# Shaping a minibinder against a Hyalangium acyl-CoA thioesterase

A single tryptophan sits among the valines and arginines of a site on this target, an acyl-CoA thioesterase from Hyalangium. Every structure and every verdict on binding below is computed, not measured.

Target sequence: MPFSIRLPVTAQDLDELQHVSNVVYVRWIQDVAVAHSEAVGLSLEVYRQLGAVFVVRRHEVDYLRPALAGDEVEVETRVVAKSPVTATRQTFIRRVADGQVLVQAQTQWAYVSTSTGRPVRIPPEVTQRFTIEPV

Starting binder, 73 residues: RRRVRVPLPEPVPIEFEVVVRKDGRVEVAIAPADEEGPVIDYEGGDDAAEVALELARLNRRRLLAAAGLPDDQ

Predicted structure:
Amino acid sequence: MPFSIRLPVTAQDLDELQHVSNVVYVRWIQDVAVAHSEAVGLSLEVYRQLGAVFVVRRHEVDYLRPALAGDEVEVETRVVAKSPVTATRQTFIRRVADGQVLVQAQTQWAYVSTSTGRPVRIPPEVTQRFTIEPV
Amino acid sequence: RRRVRVPLPEPVPIEFEVVVRKDGRVEVAIAPADEEGPVIDYEGGDDAAEVALELARLNRRRLLAAAGLPDDQ
């Protein structure tokens, strides 16, 4: 099943045009991936014990419409593909009030050793926690 | 193609390199980065460099935290 969080747009999120800035969308995309990982039992402490963690290897984003002051957004993510060393997510950011897709992104996460910085095989106890959810 | 390299502090001997490509892709090269490693590629006009730097900062933060090291940025 897809995973989602809801977030209010705050004043700190807005640029001088009263639009949510593009770096904020990147943070929200990270936030939902972290929250999903935590919801399936993969906390930072678990990754620390494993000596490896997911980091972004590739990120593609379409900014379709801005989020605005007063909006609440739903940030929905799903794992759409896996490899021995990566997991790819599709993320949609929607305005809650009307369901409009504001931003969509595909983000490839690589599982990397904290000691070498190189991709390492995702162990079964990690990869089994994420179900591939086709769009 | 634009590259932003974000080194990790000692004792973690790896570096992040963030590459922003002209076609809008943003790829993060993971240290130790061979020149052929993964890159973040992003085409977003004036915001491309800012998004690339934010991705690099977030990757660095995750690596430091998972290594048990302080984030002093």
């Amino acid at each position: 099943m897809p995973f989602s969080i809801r977030l209010p747009v705050t004043a700190q999120d807005l640029d001088e045009l009263q639009h949510v800035s593009n770096v904020v969308y990147v943070r929200w995309i990270q936030d939902v991936a972290v929250a999903h990982s935590e919801a399936v039992g993969l906390s930072l402490e678990v990754y620390r014990q494993l000596g490896a963690v997911f980091v972004v290897r590739r990120h593609e984003v379409d900014y379709l419409r801005p989020a605005l002051a007063g909006d609440e957004v739903e940030v929905e993510t799903r794992v759409v593909a896996k490899s021995p060393v990566t997991a790819t997510r599709q993320t949609f950011i929607r305005r809650v009030a009307d369901g409009q897709v504001l931003v969509q992104a595909q983000t490839q996460w690589a599982y990397v050793s904290t000691s070498t910085g190189r991709p390492v095989r995702i162990p079964p106890e990690v990869t089994q926690r994420f179900t591939i959810e086709p769009v | 193609r634009r590259r932003v390299r974000v080194p990790l502090p000692e004792p973690v001997p790896i570096e992040f390199e963030v590459v922003v490509r002209k076609d809008g892709r943003v790829e993060v090269a993971i240290a130790p980065a061979d020149e052929e490693g993964p890159v973040i590629d992003y085409e977003g006009g004036d915001d491309a460099a800012e998004v690339a730097l934010e991705l690099a900062r977030l990757n660095r933060r995750r690596l430091l935290a998972a290594a048990g090291l302080p984030d002093d940025q």

Each variant is built on the working design, the best so far, and compared with it. Substituted residues are the binder's, and the residues they contact are the target's.

## 1. Positions 14, 28 and 63

Q: Binder Ile14 touches target Thr116 and Gly117. Val28 meets Val56 and pairs backbones with Arg57, and Leu63 rests on Val53, Val55 and Thr114. Is p.Ile14Phe + p.Val28Glu + p.Leu63Phe predicted to favour binding?

A: Yes, strongly, and this becomes the working design. The binder repositions: Phe14 meets target Val55, Phe63 covers Val112, Thr114 and Gly117, and Glu28 has no stable partner. Backbone pairing with target Arg57 passes from the binder's third strand to Glu17 in its second. That new arrangement may explain the gain, but no single substitution can be credited.

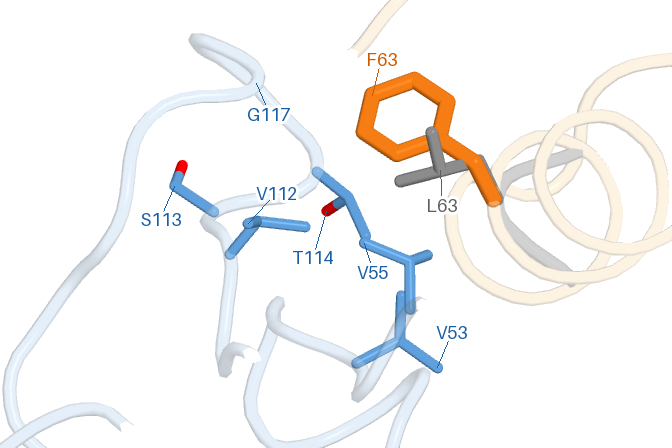
p.Leu63Phe near target Val112, Thr114 and Gly117, with the old side chain gray, the new one orange and target residues blue. Here and below, any dashes link polar atoms that lie close in one sampled model; the discussion ignores those that don't recur across predictions.

## 2. Positions 16, 50 and 55

Q: Binder Phe16 lies against target Arg57, helical Glu50 hydrogen-bonds to Asn22 and touches Val23, and Leu55 meets Val26, Val56 and His59. Does p.Phe16Leu + p.Glu50Pro + p.Leu55Met hurt predicted binding?

A: Yes, badly. Met55 keeps the same partners, but Leu16 moves to Val56, Pro50 only grazes Val23, and hydrogen bonds to target Asn22 disappear. Proline may also disturb the helix.

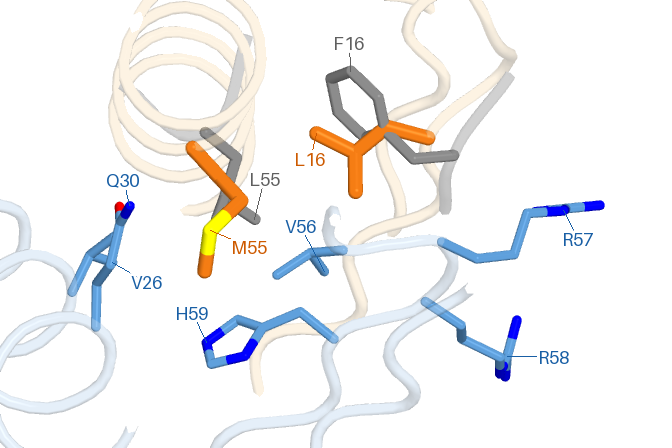
p.Leu55Met and p.Phe16Leu with target Val26, Val56, Arg57 and His59.

## 3. Position 22

Q: Binder Lys22 hydrogen-bonds to target Asn22 and leans on Tyr63. Does p.Lys22Ala compromise modelled binding?

A: Yes, severely. Ala22 merely brushes Val61 and Asp62, the binder shifts, and its backbone bonds to target Arg57 go. A long side chain with a hydrogen-bond donor probably anchors this end of the strand.

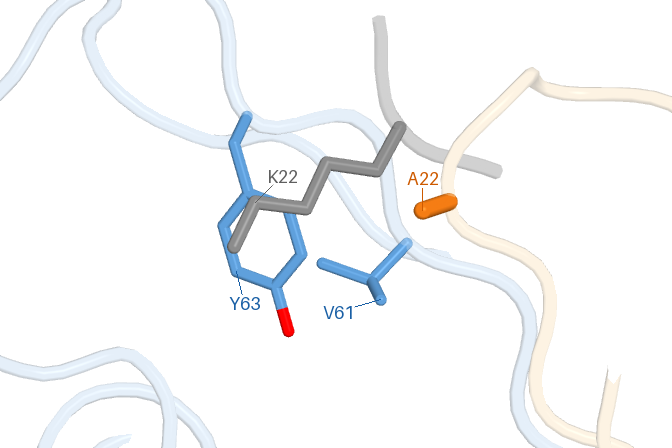
p.Lys22Ala near target Val61 and Tyr63, with the old binder laid onto the new pose.

## 4. Positions 14, 17, 26 and 63

Q: Binder Phe14 touches target Val55, and Phe63 covers Val112, Thr114 and Gly117. Glu17 pairs backbones with Arg57 and His59 and forms a salt bridge with Arg58, while Val26 has no partner. Is p.Phe14Val + p.Glu17Ala + p.Val26Phe + p.Phe63Leu expected to make the binder less sticky?

A: Yes, much less. Val14 and Phe26 hold nothing, Ala17 skims Gly117, and Leu63 meets Val53, Val112 and Thr114. The binder moves and loses strand pairing, perhaps partly for want of the salt bridge.

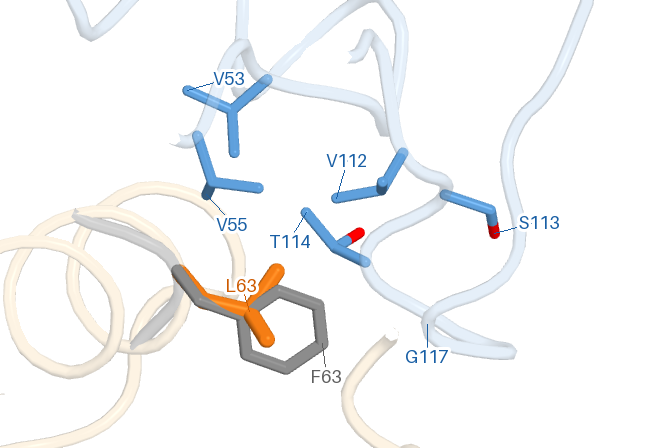
p.Phe63Leu beside target Val53, Val112 and Thr114.

## 5. Positions 22, 30, 59 and 63

Q: Binder Asn59 touches target Val55 and Val56 and bonds to the Val56 backbone. Lys22 holds Asn22 and Tyr63, Phe63 covers the Val112 patch, and Ile30 is free. Say we make p.Lys22Ala + p.Ile30Thr + p.Asn59Gln + p.Phe63Ile: predicted gain, loss or no change?

A: A large loss. Gln59 keeps the backbone bond and adds a bond to Gln30, Ile63 meets Val55, and Ala22 detaches. In the shifted pose, Thr30 replaces Glu17 in pairing with target Arg57. Since p.Lys22Ala is damaging alone, it may suffice as the cause.

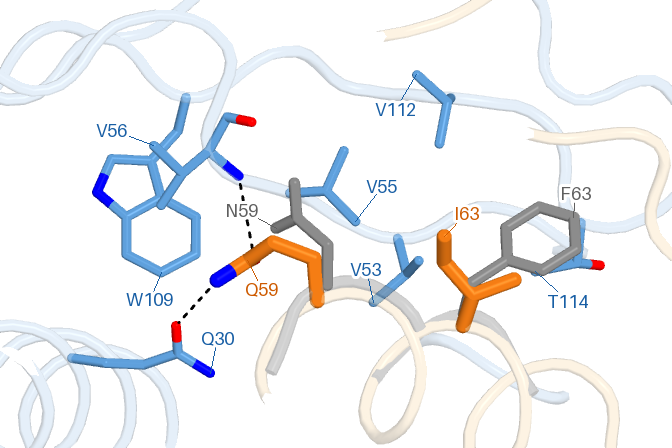
p.Phe63Ile and p.Asn59Gln with target Gln30, Val55 and Val56.

## 6. Positions 14, 59 and 63

Q: Binder Phe14 rests on target Val55, Asn59 bonds to the Val56 backbone, and Phe63 covers the Val112 patch. Would p.Phe14Ile + p.Asn59Gln + p.Phe63Leu weaken the modelled grip?

A: Yes, greatly. Gln59 again adds Gln30, but Ile14 scarcely reaches Gly117 and Leu63 retreats to Val55. The binder shifts, and its Lys22 lets go. The aromatic rings may help seat it, though the glutamine could share the blame.

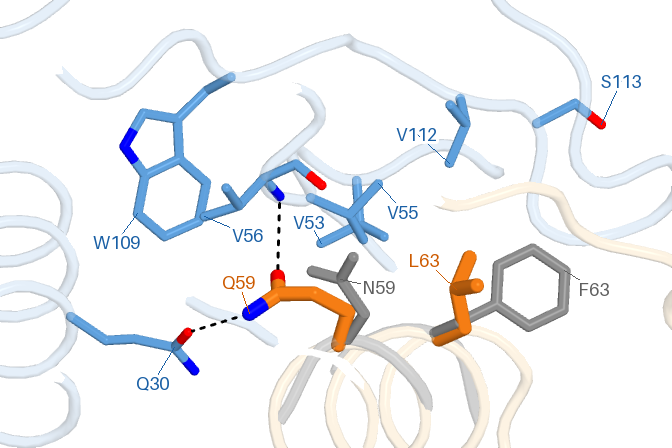
p.Phe63Leu and p.Asn59Gln with target Gln30, Val55, Val56 and Val112.

## 7. Positions 15, 17, 59 and 65

Q: Binder Glu15 bonds to target Arg57 through the backbone, Glu17 holds Arg57, Arg58 and His59, and Asn59 meets Val55 and Val56. Ala65 touches Leu44 and has a backbone bond to Arg48. Is p.Glu15Lys + p.Glu17Asp + p.Asn59Gln + p.Ala65Ser a favourable change in the predictions?

A: No, it is strongly unfavourable. Asp17 keeps the pairing and bridges both Arg57 and Arg58, and Gln59 adds Gln30. However, Lys15 loses its bond, Ser65 leaves Leu44, and bonds to target Asn22 lapse. Lysine may be unwelcome beside the arginines, and serine beside a leucine.

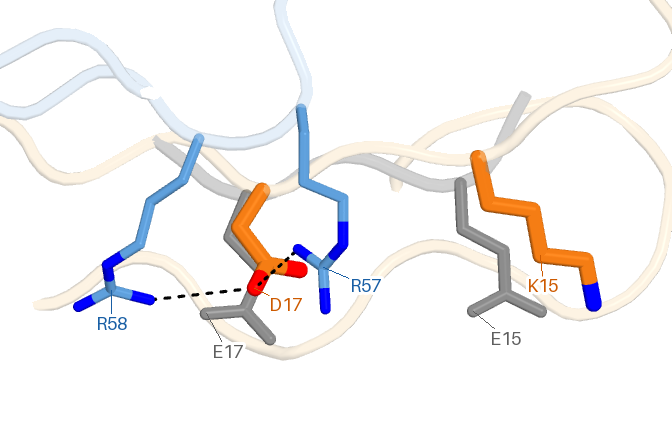
p.Glu17Asp and p.Glu15Lys beside target Arg57 and Arg58.

## 8. Positions 17, 23 and 67

Q: Binder Glu17 pairs with the target strand and bridges to Arg58, Asp23 brushes Tyr63, and Ala67 touches Thr114. Does p.Glu17Asn + p.Asp23Arg + p.Ala67Leu hurt computed binding?

A: Yes, considerably. Leu67 keeps Thr114, but Arg23 has no partner and Asn17 only grazes Arg57. Removing the negative charge that faces target Arg58 plausibly loosens the strand.

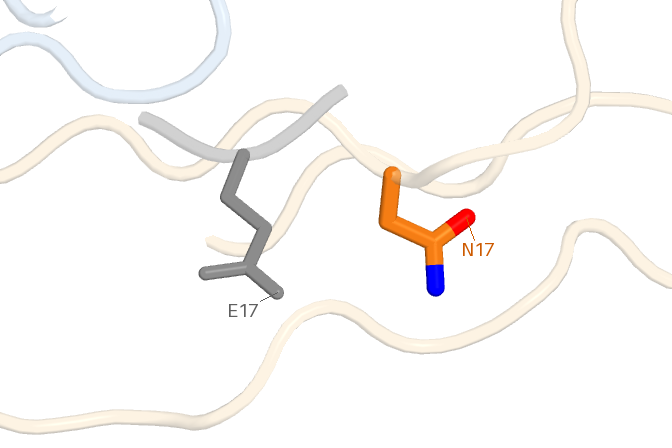
p.Glu17Asn, with the old binder laid onto the new pose and no target residue close enough to draw.

## 9. Positions 19, 21, 22 and 73

Q: Binder Val19 pairs backbones with target His59 and Val61. Arg21 does so with Val61 and Tyr63 and forms salt bridges with Glu60 and Asp62. Lys22 holds Asn22 and Tyr63, and Gln73 is free. Does p.Val19Pro + p.Arg21Lys + p.Lys22Arg + p.Gln73Arg compromise predicted binding?

A: Yes, severely. The binder moves, and none of the new residues keeps a stable contact. Proline, which lacks the backbone NH needed for pairing, is a likely contributor.

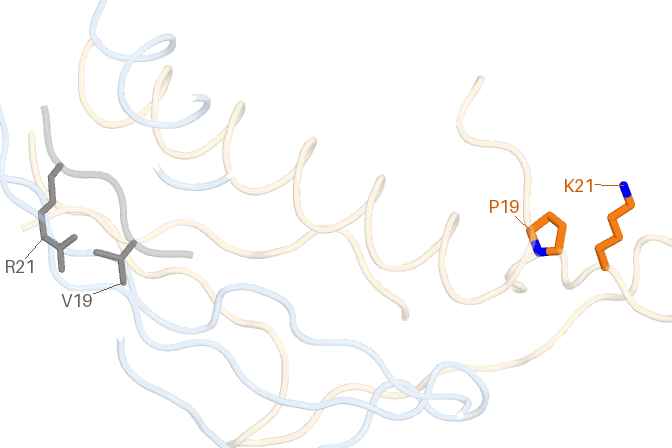
p.Arg21Lys and p.Val19Pro, with the old binder laid onto the new pose and no target residue close enough to draw.

## 10. Position 51

Q: Binder Val51, in the helix, sits against target Val26. With p.Val51Trp, is the binder expected to be less sticky?

A: Yes, far less. No reliable bound arrangement emerges, so new contacts cannot be read. Tryptophan is probably too bulky for this space.

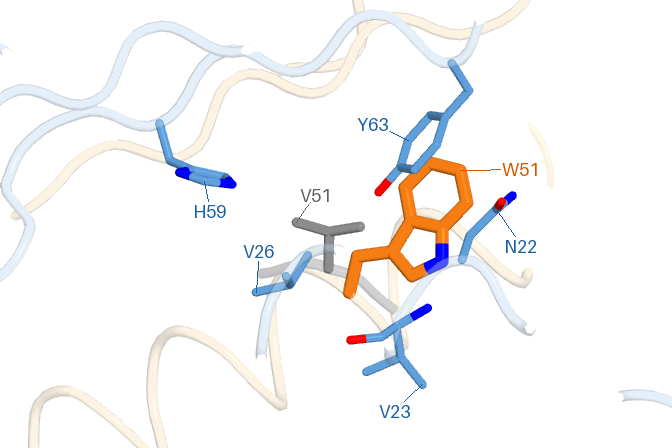
p.Val51Trp among target Asn22, Val23, Val26, His59 and Tyr63.

## 11. Position 21

Q: Binder Arg21 bridges target Glu60 and Asp62 and pairs backbones with Val61 and Tyr63. Say we introduce p.Arg21Lys: predicted gain, loss or no change?

A: A large loss. Lys21 retains Glu60 and Val61 but gives up Asp62 and Tyr63, and pairing frays further along the strand. Charge alone seems insufficient: arginine's broad guanidinium group can span both acids in a way that lysine's amine apparently cannot.

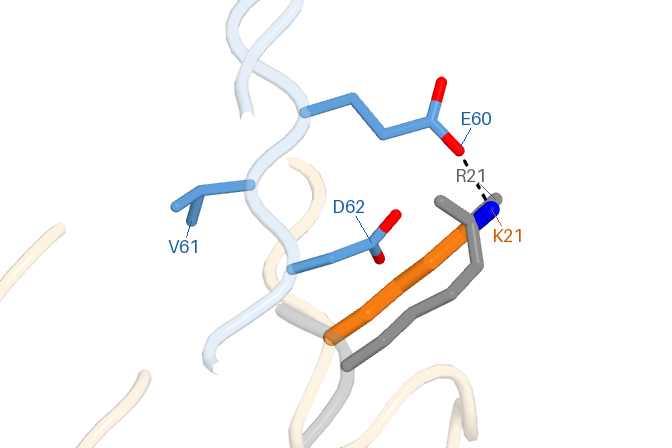
p.Arg21Lys facing target Glu60, Val61 and Asp62.

## 12. Positions 17, 21 and 66

Q: Binder Glu17 and Arg21 provide strand pairing and salt bridges to target Arg58, Glu60 and Asp62, while Ala66 touches Val53. Would p.Glu17Asp + p.Arg21Trp + p.Ala66Gln hurt the modelled grip?

A: Yes, greatly, and the binder's placement becomes uncertain. Tryptophan cannot form the salt bridges at position 21, a plausible cause given that even lysine falls short there.

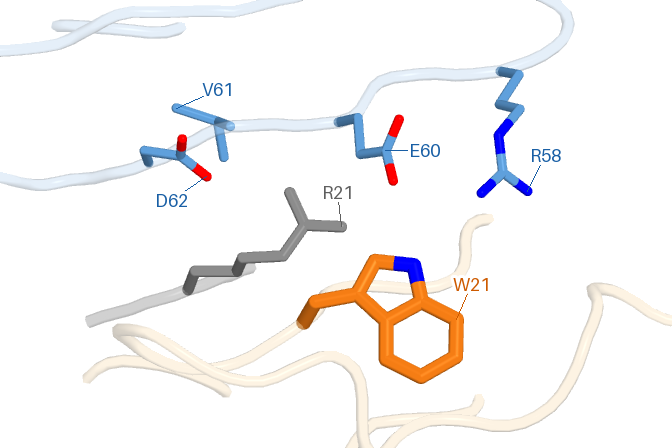
p.Arg21Trp near target Glu60 and Asp62, with the variant laid onto the earlier design's pose.

## 13. Positions 14, 59, 63 and 65

Q: Binder Phe14 touches target Val55, Asn59 bonds to the Val56 backbone, Phe63 covers the Val112 patch, and Ala65 meets Leu44 and Arg48. Is p.Phe14Tyr + p.Asn59Asp + p.Phe63Leu + p.Ala65Leu predicted to be favourable?

A: No, it is far worse, with no dependable model of the complex. One possible reason is that Asp59 puts a charge among valines and lacks asparagine's hydrogen-bond donor.

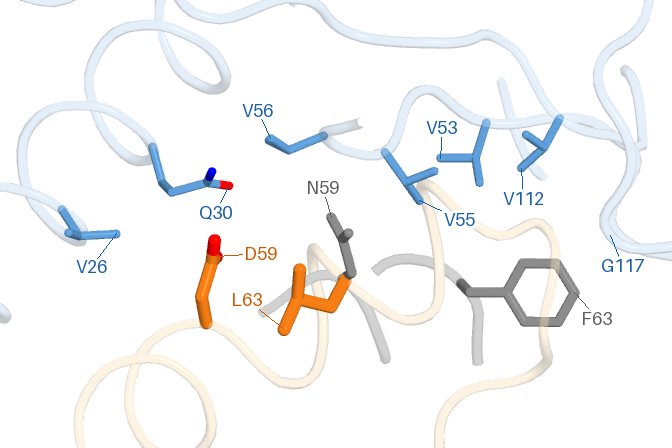
p.Phe63Leu and p.Asn59Asp near target Val55, Val56 and Val112, with the variant laid onto the earlier design's pose.

## 14. Positions 17, 19, 59 and 66

Q: Binder Glu17 and Val19 pair along target Arg57, His59 and Val61, Asn59 bonds to the Val56 backbone, and Ala66 touches Val53. Does p.Glu17Ala + p.Val19His + p.Asn59Leu + p.Ala66Tyr hurt predicted binding?

A: Yes, badly, and the binder finds no convincing position. Ala17 cannot bridge to target Arg58, Leu59 has no polar group, and Tyr66 may crowd Val53. Their shares cannot be separated.

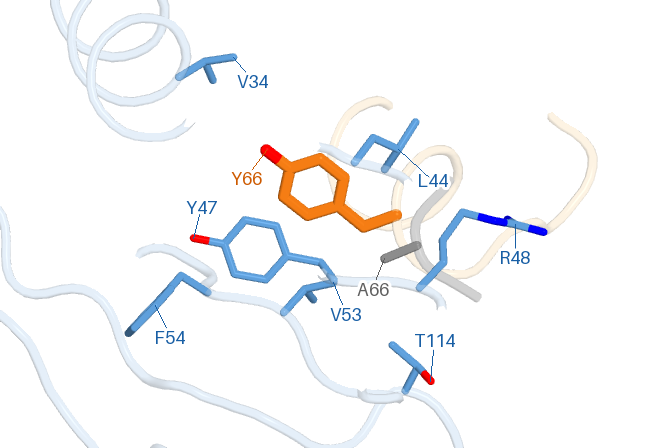
p.Ala66Tyr among target Leu44, Tyr47, Val53 and Phe54.

## 15. Positions 18, 20, 62 and 65

Q: Binder Val18 brushes target His59, and Val20 lies on Val61 and Tyr63. Arg62 bonds to the Phe54 backbone and leans on Trp109, while Ala65 meets Leu44 and Arg48. Does p.Val18Ala + p.Val20Gln + p.Arg62Tyr + p.Ala65Val compromise computed binding?

A: Yes, markedly. In a shifted pose, Ala18 and Gln20 hardly reach the target, Val65 keeps Leu44, and Tyr62 meets Val34, Leu44 and Val53. This new packing apparently cannot offset the lost Phe54 bond and looser strand.

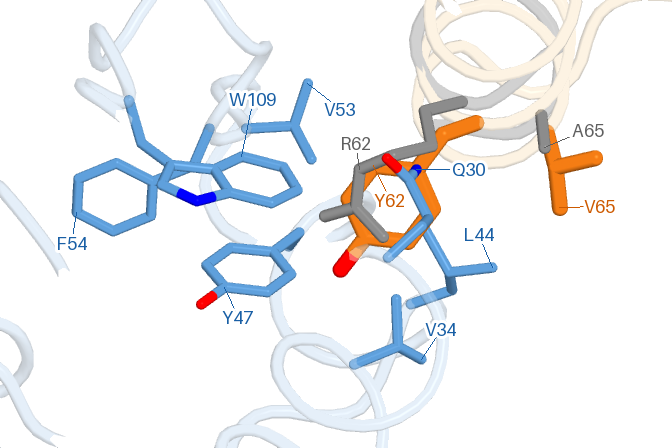
p.Arg62Tyr and p.Ala65Val with target Val34, Leu44, Phe54 and Trp109.

## 16. Position 19

Q: Binder Val19 pairs backbones with target His59 and Val61 and touches Glu60. Is p.Val19Met expected to make the binder less sticky?

A: Yes, plainly so, though not drastically. Met19 keeps the same contacts, so they do not explain the decline. Valine's branched side chain may simply stabilize a strand better.

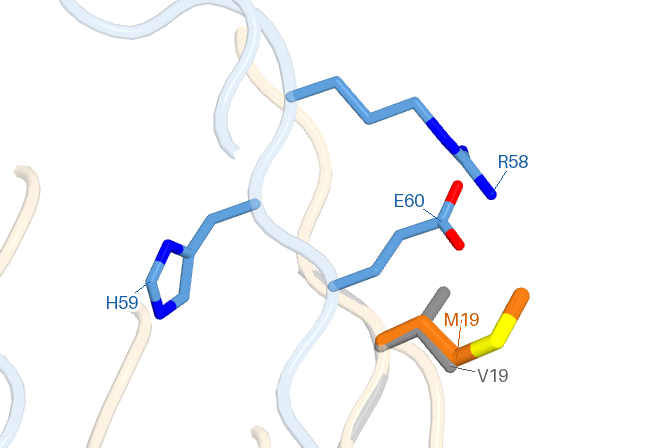
p.Val19Met beside target Arg58, His59 and Glu60.

## 17. Position 32

Q: Binder Pro32, in the third strand, has no lasting contact with the target. Say we introduce p.Pro32His: predicted gain, loss or no change?

A: A clear gain, and this becomes the working design. His32 also stays off the target, so contacts offer no explanation. Removing a proline might benefit the binder's own strand.

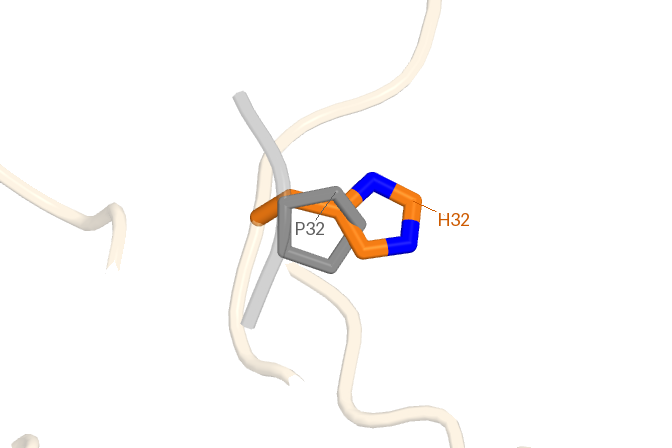
p.Pro32His, with no target residue close enough to draw.

## 18. Positions 22, 26, 41 and 49

Q: Binder Lys22 holds target Asn22 and Tyr63, while Val26, Asp41 and Ala49 have no partners. Would p.Lys22Arg + p.Val26Arg + p.Asp41Glu + p.Ala49Leu hurt the modelled grip?

A: No, it clearly improves it, and this becomes the working design. Arg22 keeps both partners, Glu41 and Leu49 stay off the target, and binder Glu15 now also leans on target Arg57. Like charges come close, binder Arg26 to target Arg58 and binder Arg57 to target Arg27. The contacts do not reveal which substitution helps.

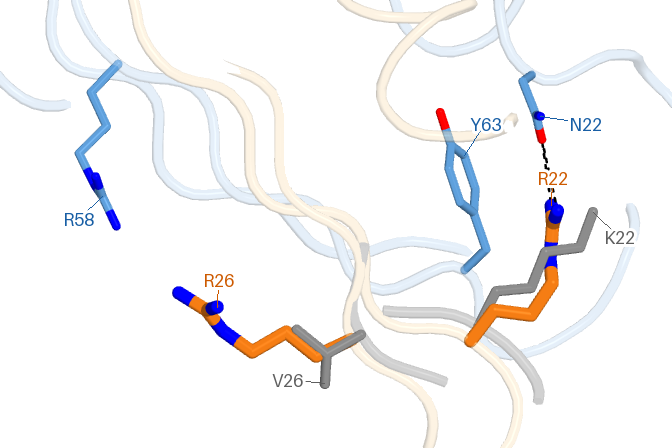
p.Lys22Arg and p.Val26Arg with target Asn22, Arg58 and Tyr63.

## The resulting design

Variant 18 is the best overall and carries the substitutions of variants 1, 17 and 18. It is predicted to bind far better than the starting binder, with a confidently modelled interface.

Final sequence: RRRVRVPLPEPVPFEFEVVVRRDGRREEAIAHADEEGPVIEYEGGDDALEVALELARLNRRRFLAAAGLPDDQ

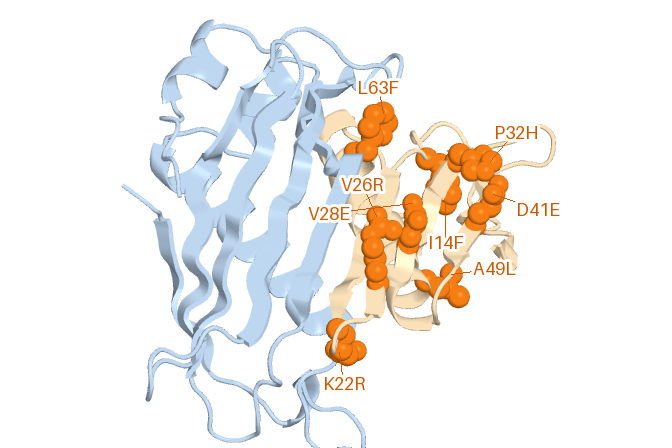
The whole final complex, with the target pale blue, the binder pale orange and side chains that differ from the start as orange spheres.

## What this target wants

The predictions favour a binder strand paired along target Arg57 to Tyr63. Binder Glu17 supplies an acid for target Arg58, valine suits position 19, and Arg21 spans target Glu60 and Asp62. Position 22 needs a long donor, lysine or arginine, for target Asn22 and Tyr63. Single substitutions support the choices at 19 and 21, the need for more than alanine at 22, and histidine over proline at 32, away from the interface.

Alongside the strand, the favoured helix puts compact Val51 against target Val26. Binder Asn59 and Arg62 bond to the backbones of target Val56 and Phe54, Phe63 covers Val112, Thr114 and Gly117, and small alanines at 65 and 66 meet Leu44 and Val53. Apart from position 51, these preferences are inferred from combined substitutions.

The predictions argue against methionine at 19, lysine at 21, alanine at 22 and tryptophan at 51. More tentatively, they also disfavour new prolines in the pairing strand or helix, an uncharged residue at 17, and replacing Asn59 or Phe63.